Antibody Fv design against a carboxypeptidase regulatory-like domain

The target was a carboxypeptidase regulatory-like domain-containing protein from Sphaerotilaceae.

Target sequence: MELQLLRADGSPAADALVSLSDAPVPMPDLAAVADAAGRVSLELPPLPGRFVFNVWLDGRSHELPCHLATPVDRLVLRLPG

Starting Fv, numbered sequentially along each chain: VH: EVQLVESGGGLVQPGGSLRLSCAASGFSISDVVIHWVRQAPGKGLEWVGWINPVYGMTDYADSVKGRFTISADTSKNTAYLQMNSLRAEDTAVYYCAREIKSVWYWGQGTLVTVSS VL: DIQMTQSPSSLSASVGDRVTITCRASQDIFSFFAWYQQKPGKAPKLLIYSASKLNSGVPSRFSGSGSGTDFTLTISSLQPEDFATYYCQQNFRSPKTFGQGTKVEIK

Predicted starting complex, target first:
């Protein structure tokens, strides 16, 4: 699954650290650093349900819950302002 | 009492096959990730691979990819390591470990010896 | 693959000494890092996870510090039962990799 990370203003969240803190099934630690376009790829289970991402950017940590009704190939996450 | 018990180790000739078991008690493997890690005699630790037992999602170290297969049977609360095309360098104590949110708990290991 | 390099390879110390062991990752692993203790004939035992969090049941004389690429395990007052080999591990990416180990011997 590809994640597109955006800052509150809609610009790419480049260099953000993303980790998976919860998923519909138990998962090992998964983390990656977003590229200049704010994109990161994680090997997530292709399952519906609740996912929770932790995003660290600019010295701040954000917890982003996401509920997927169906499996998706790409997910957009927007950080709060 | 939380416990992981590895079994199925032994002596096998090069090119042979062996299947290890990792029997869990005191918790459900449906709630955890299972890792396999090996340690050659007198050497350090080498990660072999992991499985999510519910979905069957796996990953492997390059040194064993294509030769080893990790599987699980949640109804038996047991994970497995199928080892094919065994080589002398596969000789090691094989551990299984559960991971819950970065916390690993290990079994006591089972010895596999690959020798002519 | 992320290489984990421990220092020293071995050390000798007396009961009551402060002992430090260091580990360096070949790339930034943030705090996805653990310390393990292994005694002869036994499985590894988790001491520290997430770089600095003490595992349940581990004595408070053990502490971990660091983030990024440089990590330290400290034993504030060495006890006779702390004779063991210690391993660091990165838990950031597959393959999960371990340091080569540090053998701690009691004088």

All structures and outcomes here came from computer predictions, and none was measured at the bench.

The first step, light-chain R93Q in CDR-L3, was predicted to boost binding. Neither arginine nor glutamine kept a consistent contact with the target. A hydrogen bond appeared elsewhere, between heavy-chain Lys101 and the backbone of target Ser21, so any benefit was presumably indirect. This variant became the parent sequence, the base for further mutations.

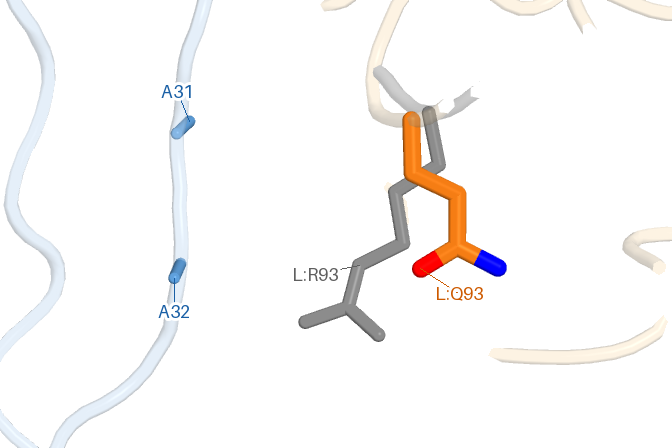
Light-chain R93Q near target Ala31 and Ala32, with the old side chain in gray, the new one in orange and target residues in blue. Here and below, any dashes link polar atoms that lie close in one sampled model; a bond that most other predictions lack is treated as absent in the text.

With heavy-chain N52Q in CDR-H2, the modelled interface deteriorated. Like asparagine, glutamine lay against target Val25 and hydrogen-bonded to the backbone of target Pro26. However, heavy-chain Val33, Trp50 and Glu99 lost contact with target Pro26, Met27 and Pro28, respectively. The extra methylene may have nudged this target loop away from its other partners. Asn52 stayed.

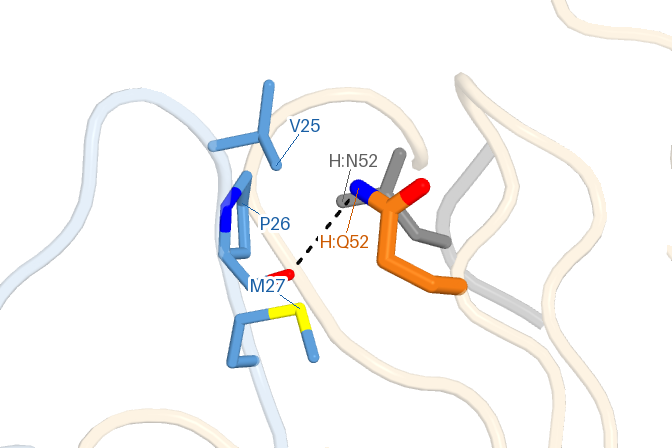
Heavy-chain N52Q with target Val25, Pro26 and Met27.

Heavy-chain W50I, also in CDR-H2, was predicted to diminish binding sharply and was discarded. Tryptophan had rested against target Met27 and Pro28, whereas the isoleucine variant could not be placed reliably on the target. A broad aromatic face suits a proline ring, and a smaller branched side chain probably could not supply that surface.

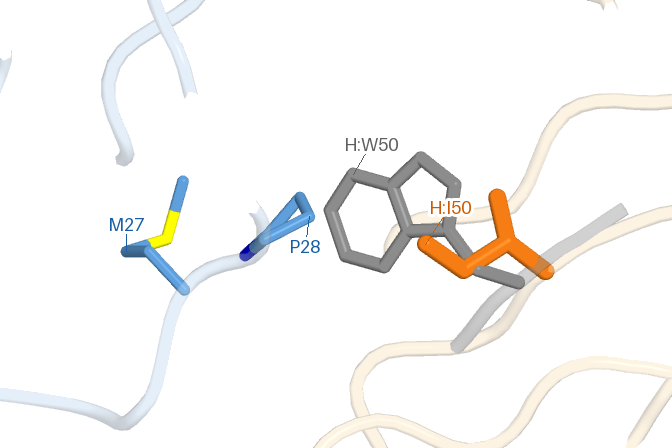
Heavy-chain W50I with target Met27 and Pro28.

The next step, heavy-chain N52S, improved the modelled interface. Serine gave up asparagine's contact with target Val25 but preserved the hydrogen bond to the backbone of target Pro26. Together with the glutamine result, this suggested a tight space where a short polar group could bond without crowding the loop. Ser52 joined the parent sequence.

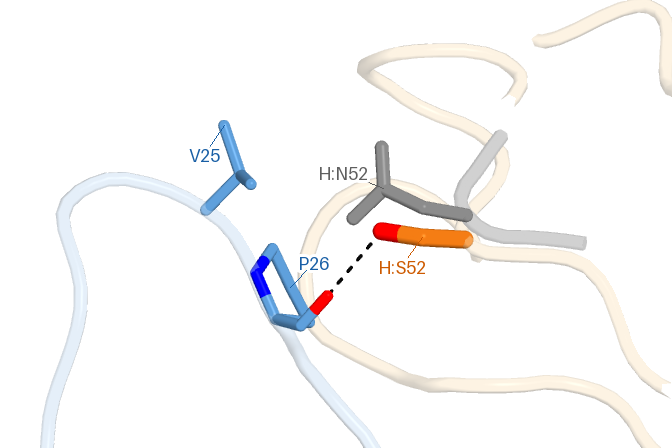
Heavy-chain N52S beside target Val25 and Pro26.

Predicted binding diminished with heavy-chain V33T in CDR-H1. Threonine touched the same target residues as valine: Pro26, Met27 and Pro28. The two side chains have nearly the same shape, so the likely cost was putting a hydroxyl in place of a methyl against a largely nonpolar surface. Valine was retained.

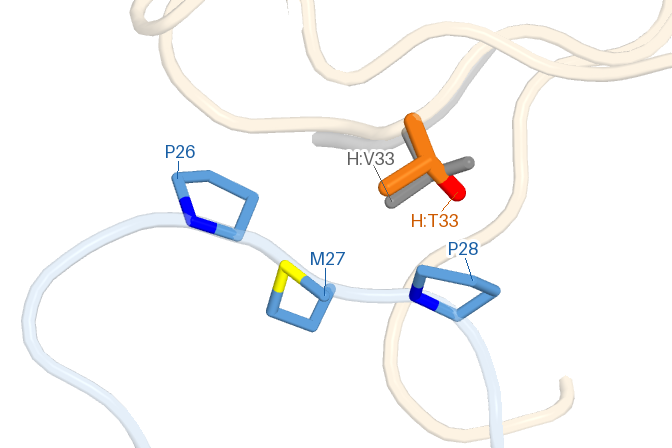
Heavy-chain V33T against target Pro26, Met27 and Pro28.

Heavy-chain S52R caused a large deterioration in the modelled interface and was dropped. Serine had hydrogen-bonded to the backbone of target Pro26, but with arginine the prediction settled on no dependable arrangement of the complex. A long, charged side chain was probably too much for a site where even glutamine had fared poorly.

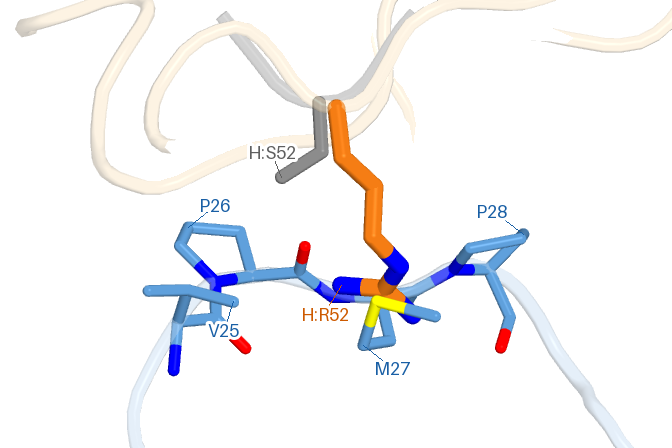
Heavy-chain S52R, overlaid on the parent sequence's pose, with target Val25, Pro26, Met27 and Pro28.

In CDR-H3, heavy-chain K101Q was predicted to diminish binding. Lysine by then only grazed target Ser21, and glutamine made no lasting contact at all. Lysine's reach or charge may have helped, though so faint a contact did little to explain the result. The parent sequence kept Lys101.

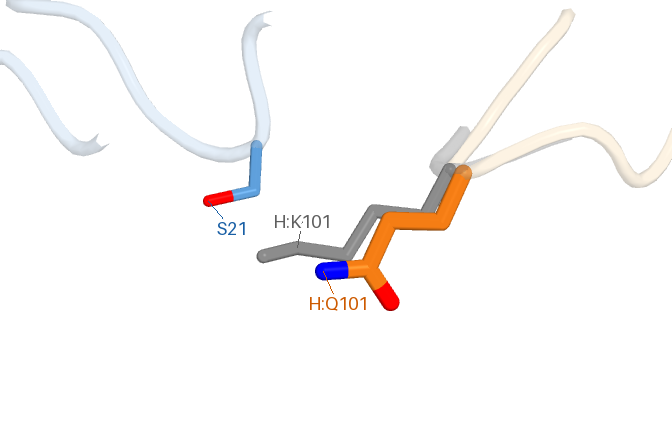
Heavy-chain K101Q near target Ser21.

The modelled interface deteriorated severely with heavy-chain V33M, which was set aside. Valine had fitted against target Pro26, Met27 and Pro28, while the methionine variant yielded no trustworthy placement. Methionine is also nonpolar, but it is longer and unbranched, suggesting that this position needed a compact shape as well as hydrophobicity.

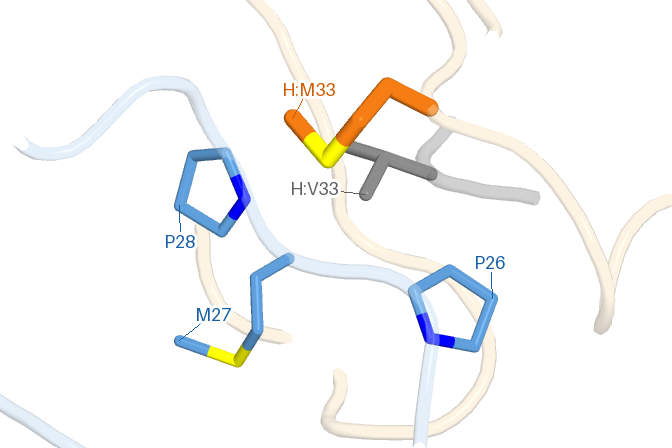
Heavy-chain V33M with target Pro26, Met27 and Pro28.

Light-chain F92E in CDR-L3 brought a steep fall in predicted binding. Phenylalanine had leaned on target Leu17 and Ala31, which lie in strands. Glutamate merely brushed those residues and target Asp29 and Leu30. The mutation removed a nonpolar ring and brought a negative charge near the target's aspartate, and either could have hurt. Phe92 remained.

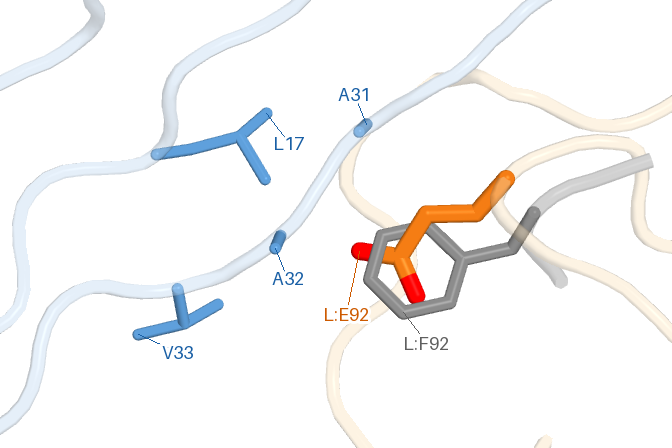
Light-chain F92E with target Leu17, Ala31, Ala32 and Val33.

Light-chain F30L in CDR-L1 was predicted to boost binding and was carried forward. Phenylalanine had contacted target Leu17 and Val33; leucine kept Leu17 and met target Trp56 instead of Val33. Light-chain Phe92 gained a backbone-to-backbone hydrogen bond with target Ala31, although light-chain Phe32 lost touch with that alanine. Light-chain Asp28 also reached target Leu17, and heavy-chain Val54 reached target Pro26. The smaller side chain may have let the Fv settle more closely against the target's strands.

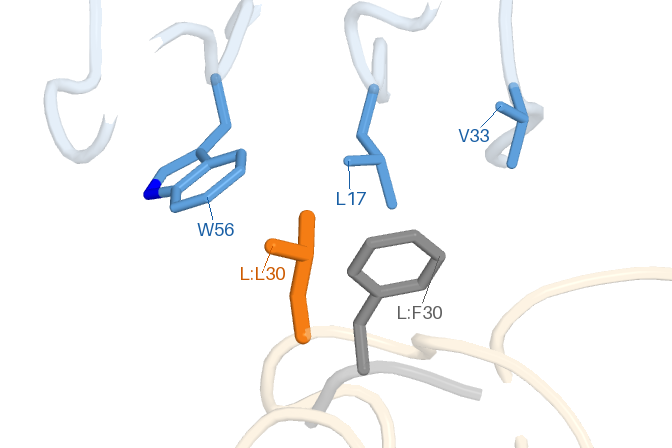
Light-chain F30L among target Leu17, Val33 and Trp56.

Heavy-chain V32I in CDR-H1 left the modelled interface essentially unchanged. Both valine and isoleucine made only glancing contact with target Pro26, so the added carbon apparently had little to act on. The mutation was not adopted.

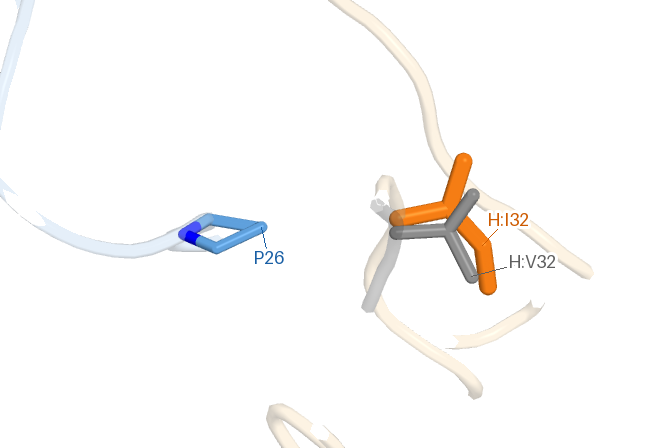
Heavy-chain V32I near target Pro26.

Predicted binding held about steady with heavy-chain S30T, in the same CDR. Serine and threonine each just skimmed target Pro26, consistent with a peripheral position that could tolerate an extra methyl group. The parent sequence stayed as it was.

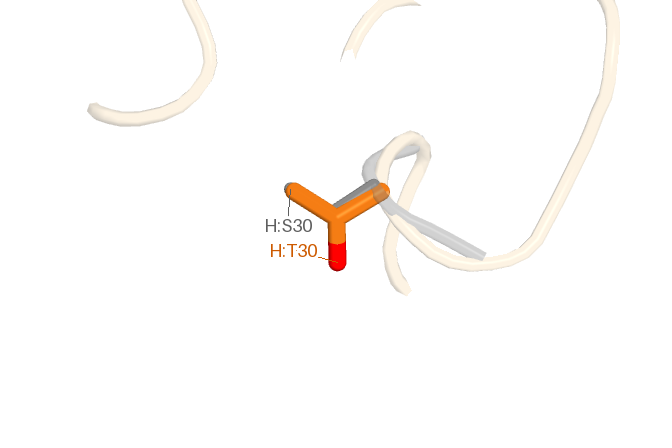
Heavy-chain S30T, with no target residue close enough to be drawn.

Light-chain F92W made the modelled interface deteriorate markedly. Phenylalanine now lay across target Leu17, Ala31, Ala32 and Val33. Tryptophan kept the backbone hydrogen bond to Ala31 and most of this packing, but lost Val33. Farther away, heavy-chain Val54 parted from target Pro26, and heavy-chain Glu99 lost both its contact with target Pro28 and its hydrogen bond to the backbone of target Asp29. The larger ring may have tilted the Fv enough to loosen the heavy chain's hold. Phenylalanine was kept.

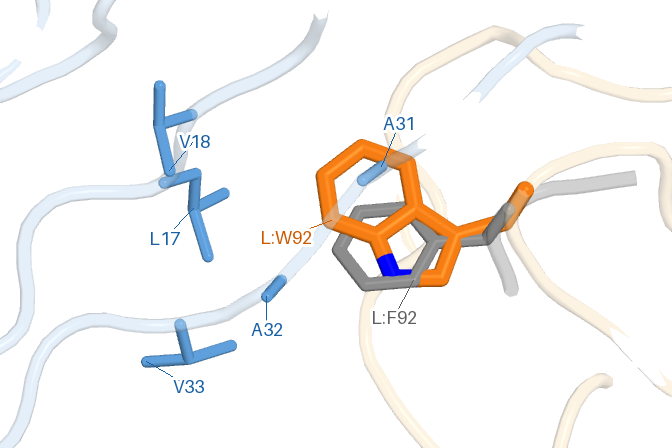
Light-chain F92W with target Leu17, Val18, Ala31, Ala32 and Val33.

The following step combined heavy-chain W50V and S52F, and predicted binding diminished greatly. Trp50 had covered target Met27 and Pro28, and Ser52 had bonded to the backbone of target Pro26; the double mutant had no credible modelled position on the target. The blame could not be divided, although shrinking residue 50 and enlarging residue 52 had each been unfavorable with other substitutions. Neither mutation was kept.

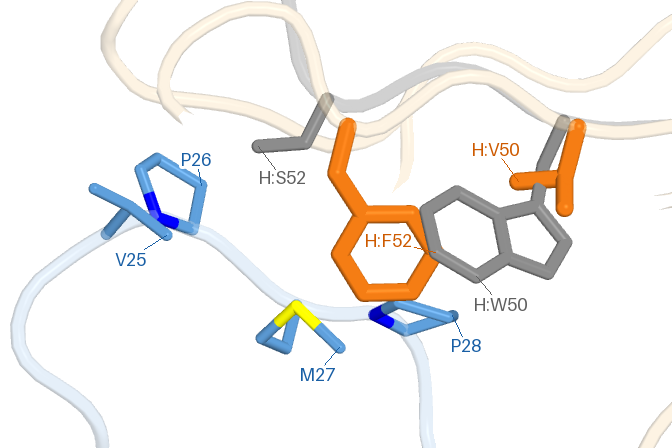
Heavy-chain W50V and S52F, overlaid on the parent sequence's pose, with target Val25, Pro26, Met27 and Pro28.

With light-chain L30M, the modelled interface deteriorated. Methionine touched target Leu17 and Trp56 just as leucine had, so the contacts alone did not account for the difference. Leucine's branched shape may have fitted better than either flexible methionine or bulkier phenylalanine, and it stayed in the parent sequence.

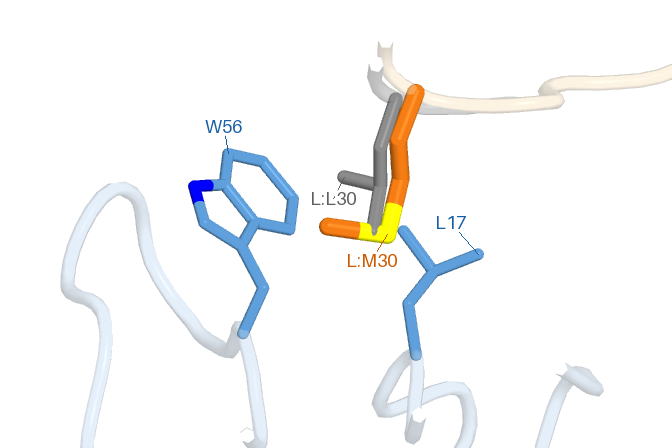
Light-chain L30M with target Leu17 and Trp56.

Light-chain F32M in CDR-L1 and light-chain N91R in CDR-L3, introduced together, were predicted to boost binding. Methionine kept phenylalanine's contacts with target Ser19 and Asp29 and added target Leu30 and Ala31. Arginine still lay against Asp29, but formed a salt bridge where asparagine had made a hydrogen bond. A positive charge plausibly suited that aspartate, particularly with the negative heavy-chain Glu99 close by, and a flexible methionine may have followed the surface better than a rigid ring. Neither mutation was tested alone, so the gain belonged to the pair, and both entered the parent sequence.

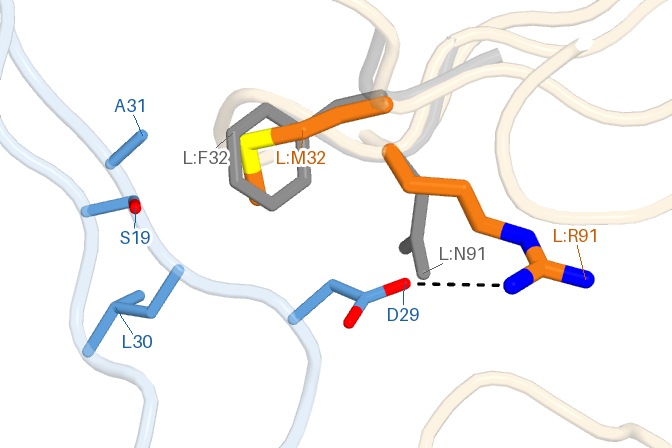
Light-chain F32M and N91R with target Ser19, Asp29, Leu30 and Ala31.

Heavy-chain V33N was predicted to diminish binding substantially. Asparagine still touched target Met27 and Pro28, and it replaced valine's packing against target Pro26 with a hydrogen bond to that residue's backbone. Meanwhile, heavy-chain Ser52 lost its own bond to Pro26, heavy-chain Val54 lost contact with the same proline, and heavy-chain Trp50 lost target Met27. The new polar group seemed to disrupt more than it contributed, echoing threonine's poor result here. Val33 was retained.

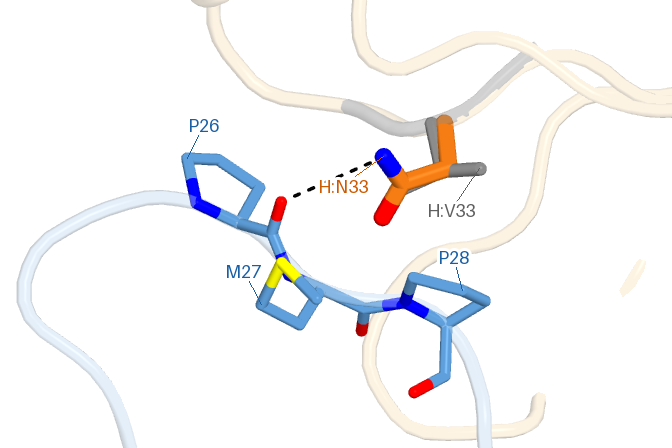
Heavy-chain V33N against target Pro26, Met27 and Pro28.

The best design overall carried heavy-chain N52S and light-chain F30L, F32M, N91R and R93Q. Its interface was modelled with confidence, and its predicted binding was far better than that of the starting Fv.

Final Fv: VH: EVQLVESGGGLVQPGGSLRLSCAASGFSISDVVIHWVRQAPGKGLEWVGWISPVYGMTDYADSVKGRFTISADTSKNTAYLQMNSLRAEDTAVYYCAREIKSVWYWGQGTLVTVSS VL: DIQMTQSPSSLSASVGDRVTITCRASQDILSMFAWYQQKPGKAPKLLIYSASKLNSGVPSRFSGSGSGTDFTLTISSLQPEDFATYYCQQRFQSPKTFGQGTKVEIK

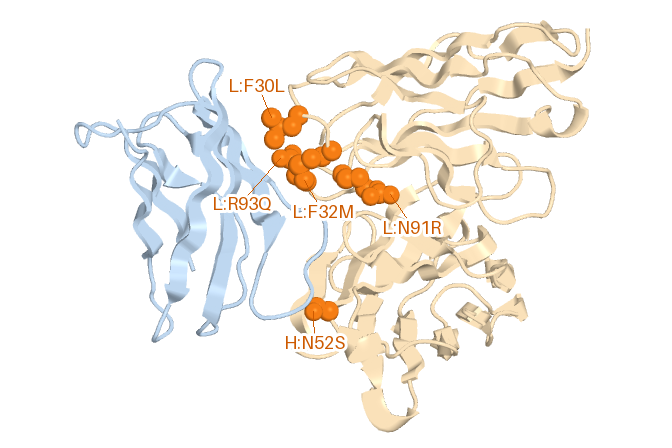
The whole final complex, with the target in pale blue, the Fv in pale orange and side chains that differ from the start as orange spheres.

The predictions favored a close, largely nonpolar fit around the target loop from Val25 to Pro28. That meant a compact hydrophobic valine at heavy-chain 33, a broad tryptophan ring at heavy-chain 50, and a small serine at heavy-chain 52 to bond with the backbone of target Pro26. Heavy-chain Val54, Tyr55 and Met57 extended the interface along this loop and onto target Glu43 through Leu47, but were never varied.

Target Asp29 was the polar center, with a salt bridge to light-chain Arg91, a hydrogen bond to heavy-chain Ser102, and backbone hydrogen bonds to heavy-chain Glu99 and light-chain Lys96. The models preferred arginine at light-chain 91 together with methionine at light-chain 32. On the target's strands, they favored medium-sized nonpolar side chains: leucine at light-chain 30 against target Leu17 and Trp56, and phenylalanine at light-chain 92 over target Ala31 through Val33. At the margins, they preferred glutamine at light-chain 93 and lysine at heavy-chain 101 for less evident reasons, and were indifferent to conservative mutations at heavy-chain 30 and 32.

The changes to avoid, according to the predictions, were polar or longer side chains at heavy-chain 33, a smaller aliphatic one at heavy-chain 50, long ones at heavy-chain 52, and an acidic residue or a larger ring at light-chain 92.